# Changing a nanobody against a four helix bundle protein

The target is a four helix bundle protein from Cyclobacteriaceae: MHNFKELKVWQKAVDLAVKIYTVTKSFPVKEKFGLFSQMRRAGVSISSNIAEGCAKTSSKSFVNSLKVSLDESFEFETQLIISERVGILDPEIGKEMETDLSEIQRMIMGLKTSLEAKS

The starting binder is a nanobody, numbered sequentially along its chain: EVQLQASGGGLVQAGGSLRLSCAASRSENLLVRMGWYRQAPGKQRELVASITVLRRTNYPDSVKGRFAISRDNAENTVYLQMNSLKPEDTAVYYCNTRDNFRREFWGQGTQVTVSS

Predicted complex (target, then binder):
Amino acid sequence: MHNFKELKVWQKAVDLAVKIYTVTKSFPVKEKFGLFSQMRRAGVSISSNIAEGCAKTSSKSFVNSLKVSLDESFEFETQLIISERVGILDPEIGKEMETDLSEIQRMIMGLKTSLEAKS
Amino acid sequence: EVQLQASGGGLVQAGGSLRLSCAASRSENLLVRMGWYRQAPGKQRELVASITVLRRTNYPDSVKGRFAISRDNAENTVYLQMNSLKPEDTAVYYCNTRDNFRREFWGQGTQVTVSS
Repeated sequence: MHNFKELKVWQKAVDLAVKIYTVTKSFPVKEKFGLFSQMRRAGVSISSNIAEGCAKTSSKSFVNSLKVSLDESFEFETQLIISERVGILDPEIGKEMETDLSEIQRMIMGLKTSLEAKS
Repeated sequence: EVQLQASGGGLVQAGGSLRLSCAASRSENLLVRMGWYRQAPGKQRELVASITVLRRTNYPDSVKGRFAISRDNAENTVYLQMNSLKPEDTAVYYCNTRDNFRREFWGQGTQVTVSS
């Protein structure tokens, strides 16, 4: 039984999700069903899939949940880049979020590799 | 138009501490970065500390370890805790902010005087 709240990567992914909500508050109203909602969904999914993986009974199943979390992180990263290029995300804020996201991605990959060595 | 109201300046002895605060008026736009600059007589205005809405901080070496910046995003208020003050910290301190459209706004300044 894993206590997912003690995982550093989960803690950082939750912090990132909160930052996504802070940043997307300033998005234009017309993006309500576009990048606004998509980025929030993808961001929350990163931490949610880490936590879901902790409930799995095997390392293989845990690894699969981490793969989904990583996939969500690439989706969010793409949305981050698009929002910068279309001019709705401040580039300084985008760089900060990219830095945080890159750290989270490396931690997910490290955890996944560790679990794969055990299976 | 964002208006900035600074407070907390004054006279303090060397080695002492002061806490500055600066409240921004309501804005529909995100205040991406808030910060403090200072200007001593005959010198150029220089950055003292900045903090983004995501709470990333930046300090020049002259104040690093002695000054701490923080912000309250709900109140659009930025704070500067200044410790171990030296006479060379004597200056007019200005708060500023930049919104998500790259517009900058400045406060009127508050005097900080550090006596030896």

All structures and binding outcomes here are computational estimates, and none has been measured.

## Mutant 1: L to I at position 54, R to H at 56, N to Q at 100

In the binder's CDR2, L54 lies against target K19, V23, I93, E96 and M97, while R56 rests on target E96 and forms a salt bridge with target D100. In CDR3, N100 grazes target S26.

The mutant is predicted to improve binding and becomes the incumbent. I54 keeps target K19, I93 and E96, H56 stays on E96 and hydrogen bonds to target D100, and Q100 gains a hydrogen bond to S26. Glutamine's longer reach may help, although the three changes share the credit.

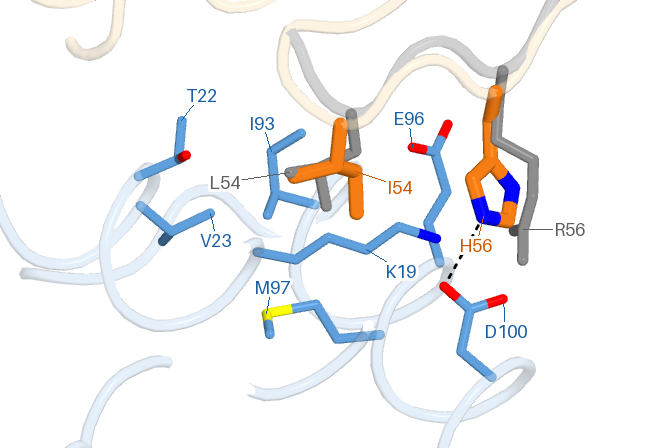
L to I at position 54 and R to H at 56 near target K19, I93, E96 and D100, with old side chains gray, new ones orange and target residues blue. In every panel, a dashed line is a polar contact in that particular model; the description keeps to bonds found in a majority of the models.

## Mutant 2: H to G at position 56, R to K at 98, Q to T at 100

The binder's H56 and Q100 hydrogen bond to target D100 and S26 respectively, and its R98 makes salt bridges with target D90 and E92.

This is expected to be a much weaker binder, and it has no reliable pose. Glycine removes a side chain, threonine shortens one, and lysine may span two carboxylates less well than arginine, so several polar contacts could be suffering together.

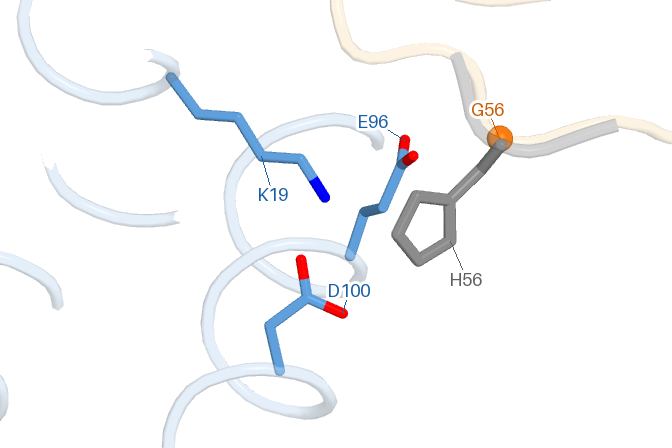
H to G at position 56, with target K19, E96 and D100.

## Mutant 3: V to A at position 53, R to L at 98, R to L at 102

Binder V53 brushes target T22 and I93, R98 pairs with target D90 and E92, and R102 leans on target P91.

The changes are predicted to impair binding. The model cannot place the nanobody with confidence, but leucine cannot form salt bridges, which makes position 98 a reasonable suspect.

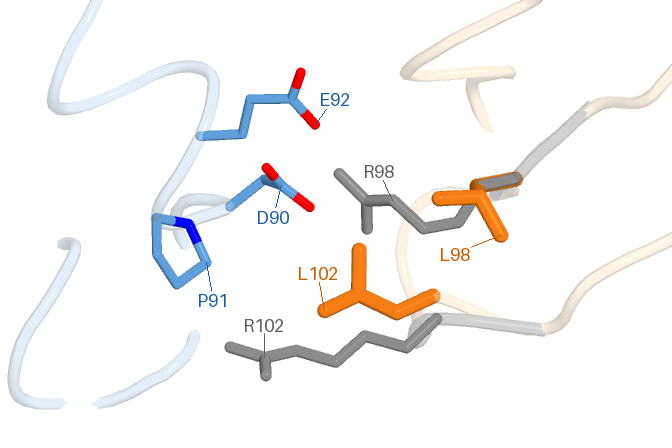
R to L at positions 98 and 102, overlaid on the incumbent's pose beside target D90, P91 and E92.

## Mutant 4: V to I at position 32, V to I at 53, H to R at 56

In CDR1, binder V32 sits against target D90 and I93. V53 lightly touches target T22 and I93, and H56 contacts target E96 and D100.

A large destabilization of the complex is predicted, with no dependable pose. Arginine fits at position 56 in the starting design, so crowding by the two extra methyl groups near target I93 is a plausible contributor.

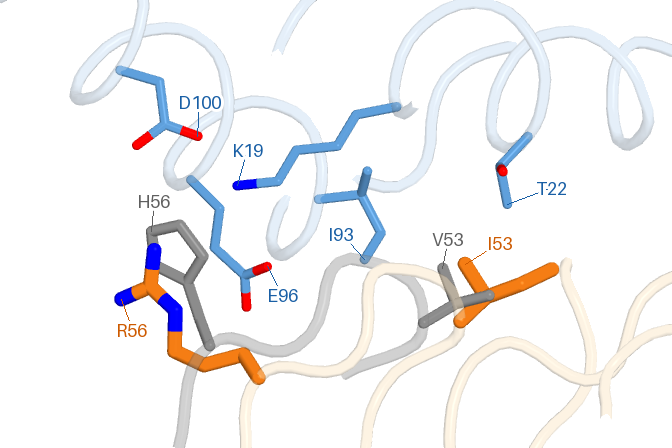
H to R at position 56 and V to I at 53, with target T22, I93, E96 and D100.

## Mutant 5: T to D at position 52, I to V at 54, R to W at 102

The binder's T52 hydrogen bonds to target E96, I54 nestles among target K19, I93 and E96, and R102 meets target P91.

Binding is predicted to be severely impaired, and the placement is uncertain. Aspartate would put a negative charge beside target E96, a likely source of repulsion, though the smaller valine and bulky tryptophan may also cost something.

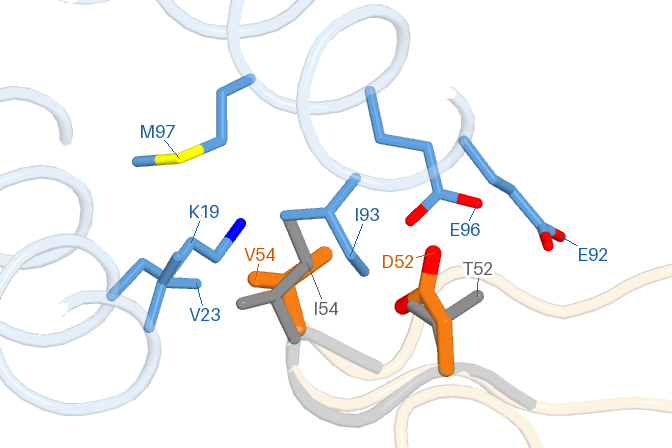
I to V at position 54 and T to D at 52, overlaid on the incumbent's pose near target K19, I93 and E96.

## Mutant 6: D to I at position 99, Q to G at 100, R to T at 102

All three sit in the binder's CDR3. D99 has no consistent partner, Q100 hydrogen bonds to target S26, and R102 rests on target P91.

The result is expected to be a far weaker binder. No trustworthy pose emerges, so lost contacts cannot be distinguished from a change in loop shape.

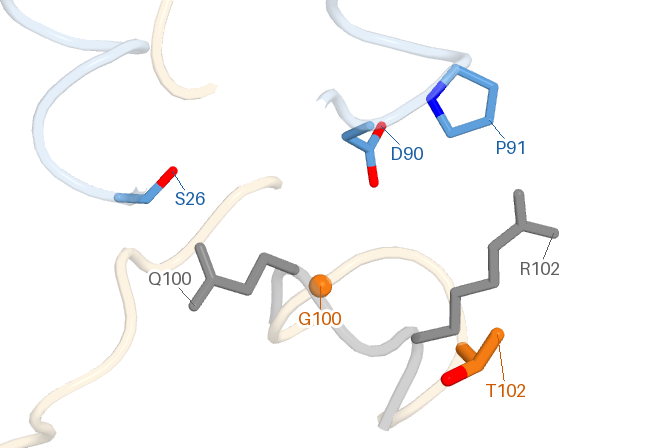
Q to G at position 100 and R to T at 102, overlaid on the incumbent's pose with target S26, D90 and P91.

## Mutant 7: L to I at position 30, V to T at 53, R to F at 102

Binder L30, in CDR1, contacts target S26. V53 skims target T22 and I93, and R102 lies against target P91.

Together the changes are predicted to destabilize the complex greatly, leaving no clear pose to explain why. Two roughly preserve size, but altered branching or polarity could matter as much as the lost charge at 102.

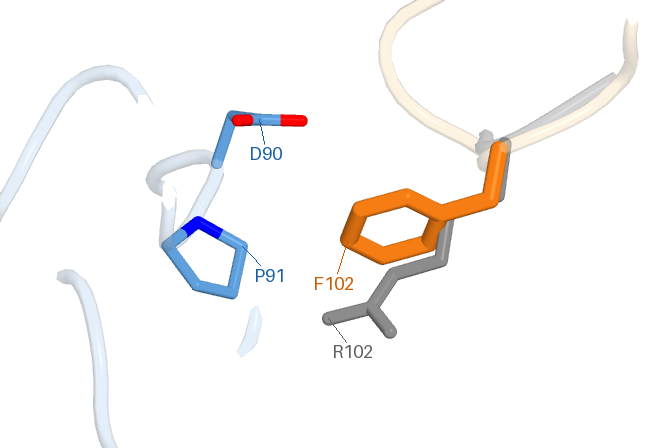
R to F at position 102, overlaid on the incumbent's pose beside target D90 and P91.

## Mutant 8: L to M at position 30, T to S at 52, H to N at 56

The binder's L30 touches target S26. T52 and H56 both lie against target E96, hydrogen bonding to it and to target D100 respectively.

Predicted binding is essentially unchanged, so the incumbent stays. M30 still meets target S26, S52 keeps the hydrogen bond to E96, and N56 touches E96 but loses D100. Binder R33 gains a salt bridge to target E96, which may offset the losses. The hydroxyl seems to be the useful part of residue 52.

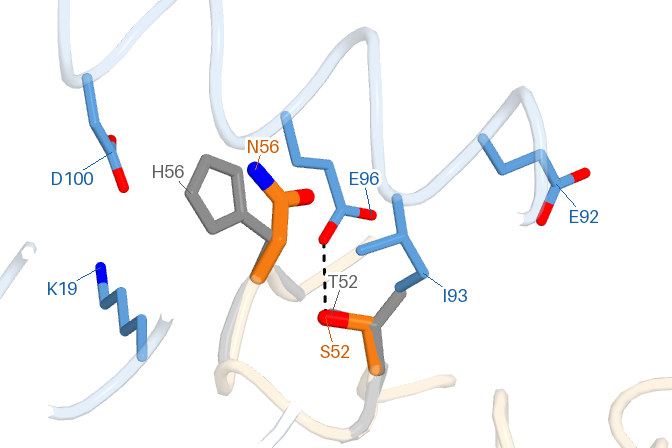
T to S at position 52 and H to N at 56, with target E92, I93, E96 and D100.

## Mutant 9: V to I at position 32, I to L at 54, Q to T at 100

Binder V32 abuts target D90 and I93, I54 contacts target K19, I93 and E96, and Q100 bonds to target S26.

This combination is predicted to impair binding sharply, and its pose is unresolved. Leucine at 54 is accommodated in the starting design, so suspicion falls more on I32 and T100, each also present in an earlier losing mutant.

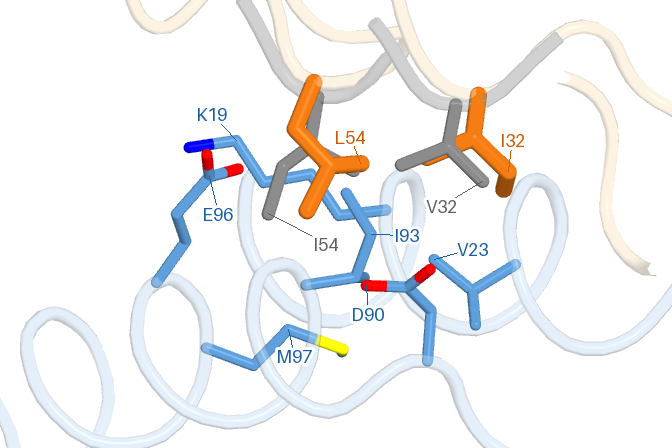
I to L at position 54 and V to I at 32, with target K19, D90, I93 and E96.

## Mutant 10: H to N at position 56, R to K at 98, D to K at 99

The binder's H56 contacts target E96 and D100, and R98 bridges target D90 and E92. Binder D99 makes no lasting contact.

A much weaker binder is expected, again without a credible pose. Since N56 is tolerated in mutant 8, the lysines are likelier causes. Positive charge alone may not replace arginine's broad guanidinium group at 98.

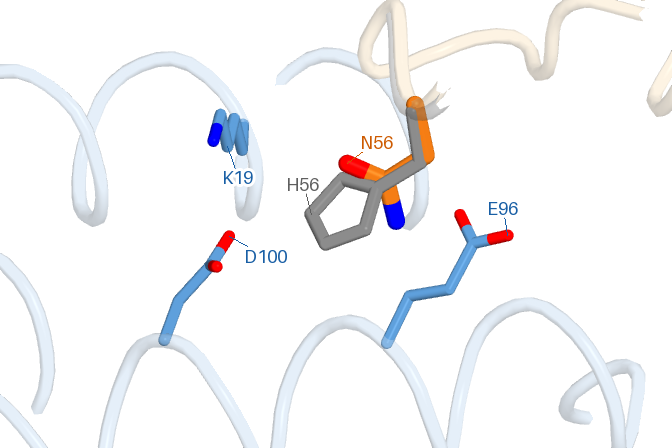
H to N at position 56, overlaid on the incumbent's pose with target K19, E96 and D100.

## Mutant 11: L to F at position 30, R to M at 55, F to G at 101

Binder L30 rests on target S26, while neither R55 nor F101 engages the target consistently.

The mutant is predicted to stabilize the complex and becomes the incumbent. F30 still lies on target S26, M55 and G101 have no steady partners, and binder Q100 loses its hydrogen bond to S26. These contacts do not explain the gain. A broader ring surface at 30 or a more flexible CDR3 might contribute.

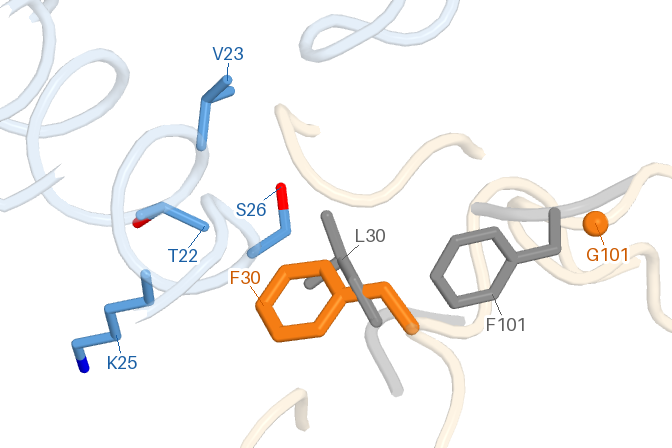
L to F at position 30 and F to G at 101, with target T22, V23, K25 and S26.

## Mutant 12: F to Q at position 30, V to T at 53, R to G at 98

In this incumbent, F30 meets target S26, V53 sits against target I93, and R98 pairs with target D90 and E92.

The changes are predicted to impair binding heavily, and no pose is convincing. Glycine cannot supply either salt bridge, and two nonpolar contact residues become polar, so the damage may be spread across all three loops.

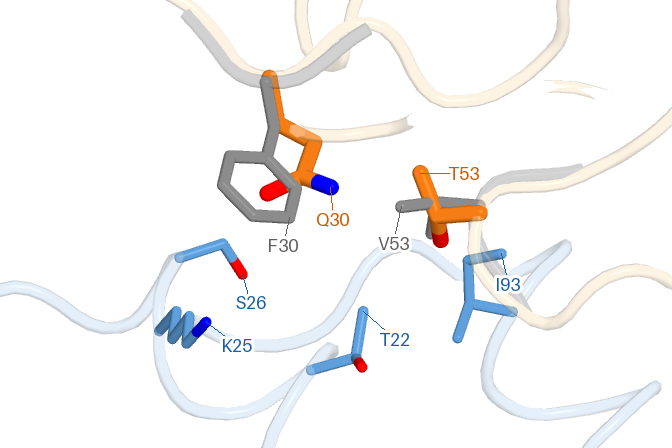
F to Q at position 30 and V to T at 53, overlaid on the incumbent's pose near target T22, S26 and I93.

## Mutant 13: F to L at position 30, H to R at 56, G to F at 101

Each change restores a starting residue. Binder F30 touches target S26, H56 lies against target E96 and D100 with a hydrogen bond to the latter, and G101 has no regular contact.

This is expected to be a weaker binder. L30 keeps target S26 and Q100 regains its bond there, but binder T52 and I54 lose target I93 and M97 respectively. R56 recovers the salt bridge to target D100 while approaching the positive K19. That repulsion and the looser packing may outweigh the added polar contacts.

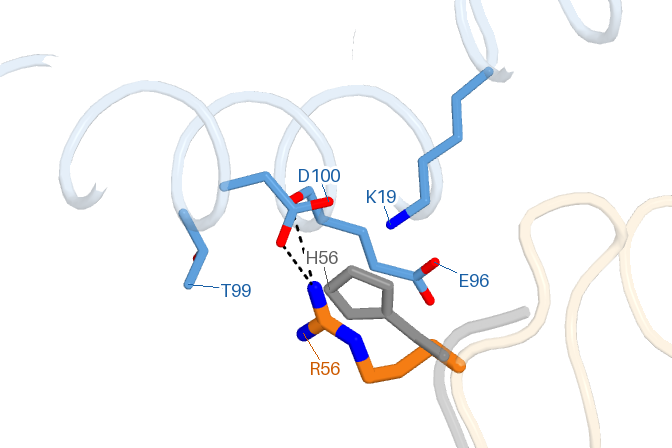
H to R at position 56, with target K19, E96, T99 and D100.

## Mutant 14: N to E at position 29, R to K at 33, D to L at 99

Of these binder residues, only R33 steadily contacts the target, lying along E92 and forming a salt bridge with it.

Binding is predicted to improve, and this mutant takes over as the incumbent. K33 preserves both interactions, E29 and L99 find no stable partner, and binder H56 packs less against target D100. The contacts offer no clear reason, so an effect on loop conformation or overall charge is only a guess.

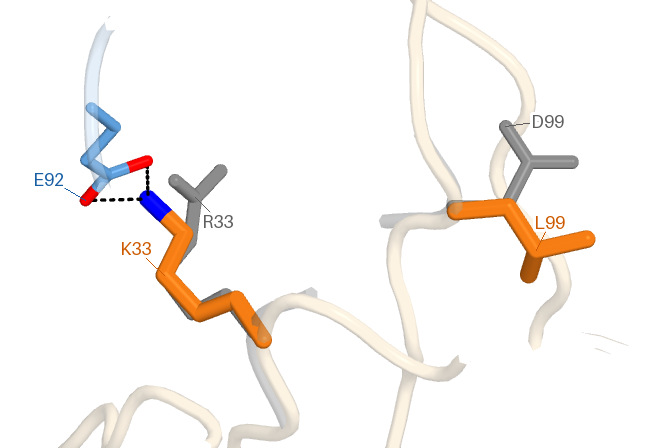
R to K at position 33 and D to L at 99, with target E92.

## Mutant 15: F to Y at position 30, K to E at 33, G to N at 101

Binder F30 now covers target T22, V23 and S26. K33 pairs with target E92, and G101 just reaches target D90.

The complex is predicted to be strongly destabilized, with no well-defined pose. Charge reversal at 33 is the obvious suspect, because it would set one carboxylate against another, but it is not tested alone.

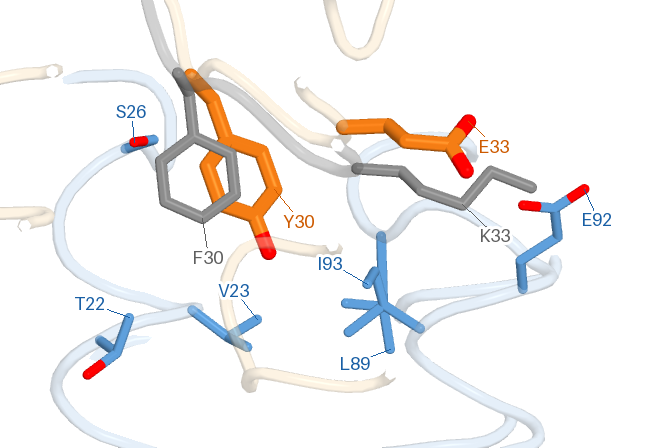
F to Y at position 30 and K to E at 33, with target T22, V23, S26 and E92.

## Mutant 16: F to L at position 30, H to R at 56, L to D at 99

The binder's F30 spans target T22, V23 and S26, and H56 touches target E96 and hydrogen bonds to target D100. L99 has no persistent contact.

These reversions are expected to give a far weaker binder. L30 reaches only S26, R56 forms its salt bridge to target D100, and binder D99 remains unpartnered. Reduced coverage of the target helix probably contributes, and once more the salt bridge does not rescue the mutant.

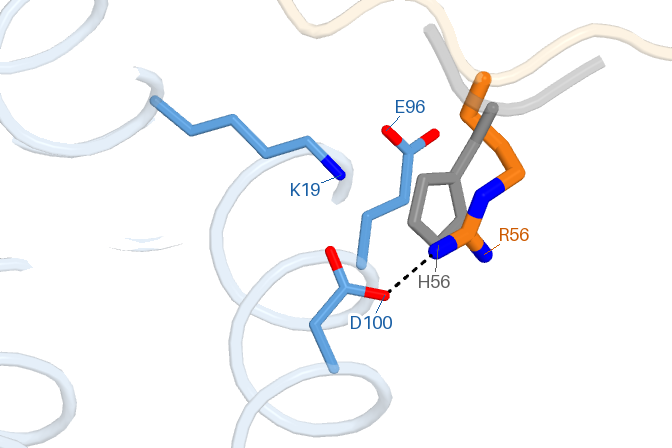
H to R at position 56, beside target K19, E96 and D100.

## Mutant 17: F to Y at position 30, T to S at 52, Q to N at 100

Binder F30 lies over target T22, V23 and S26. T52 contacts target I93 and E96, hydrogen bonding to the latter, and Q100 now bonds to the backbone of target I88.

The mutant is predicted to impair binding. Y30 gains a hydrogen bond to the target T22 backbone but loses V23. S52 keeps only its hydrogen bond, N100 merely grazes target D90, and binder K33 loses its packing against E92. Several small losses plausibly add up, despite closer contact between H56 and target D100.

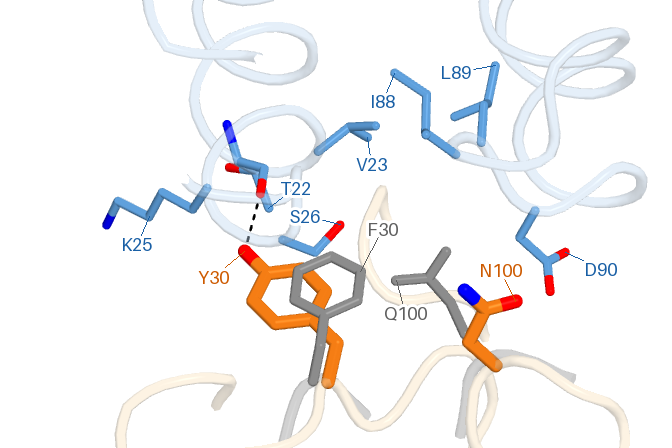
F to Y at position 30 and Q to N at 100, with target T22, V23, S26, I88 and D90.

## Mutant 18: V to I at position 32, H to S at 56, G to D at 101

The binder's V32 sits on target D90 and I93, H56 engages target E96 and D100, and G101 brushes target D90.

A marked destabilization of the complex is predicted. I32 retains both partners, S56 loses the hydrogen bond to target D100, and D101 makes no steady contact. Mutant 8 tolerates losing that bond, so extra bulk at 32 or an acid near target D90 may matter more.

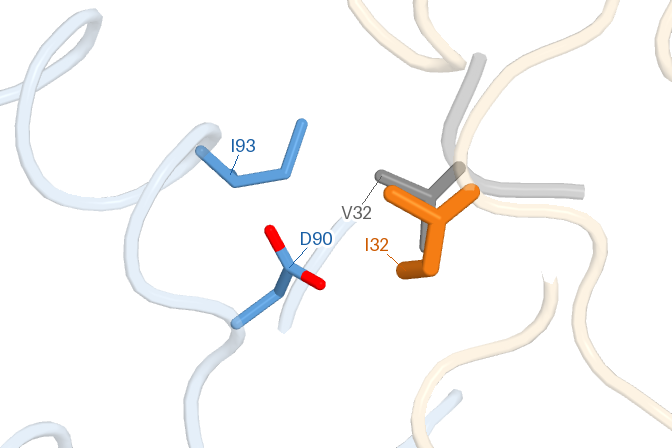
V to I at position 32, with target D90 and I93.

## The final design and what the target wants

The best design is mutant 14, which also carries the changes from mutants 1 and 11. It is expected to be a much stronger binder than the start, although its modelled interface is only moderately confident.

Its sequence is: EVQLQASGGGLVQAGGSLRLSCAASRSEEFLVKMGWYRQAPGKQRELVASITVIMHTNYPDSVKGRFAISRDNAENTVYLQMNSLKPEDTAVYYCNTRLQGRREFWGQGTQVTVSS

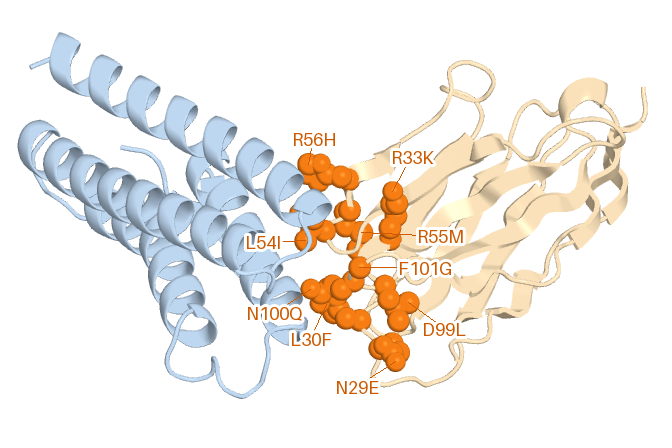
The final complex, with the target pale blue, the binder pale orange and side chains that differ from the start as orange spheres.

The predictions favor a binder that answers the target's acidic residues with positive charges and hydrogen bond donors. That means arginine at 98 for target D90 and E92, lysine or arginine at 33 for E92, and a small hydroxyl residue, preferably threonine, at 52 for E96. At 56, designs with histidine fare better than those with arginine, perhaps because it reaches target D100 without repelling K19.

Around these polar contacts, the predictions favor closely fitted nonpolar side chains: phenylalanine at 30 over target T22, V23 and S26, valine at 32 against D90 and I93, and isoleucine at 54 among K19, I93 and E96. Glutamine at binder position 100 has the length to reach the target I88 backbone.

They disfavor acids at binder positions 33 and 52, isoleucine at 32, and every replacement tried for R98, V53 or R102. Because the changes always come in groups, each of these preferences remains an inference.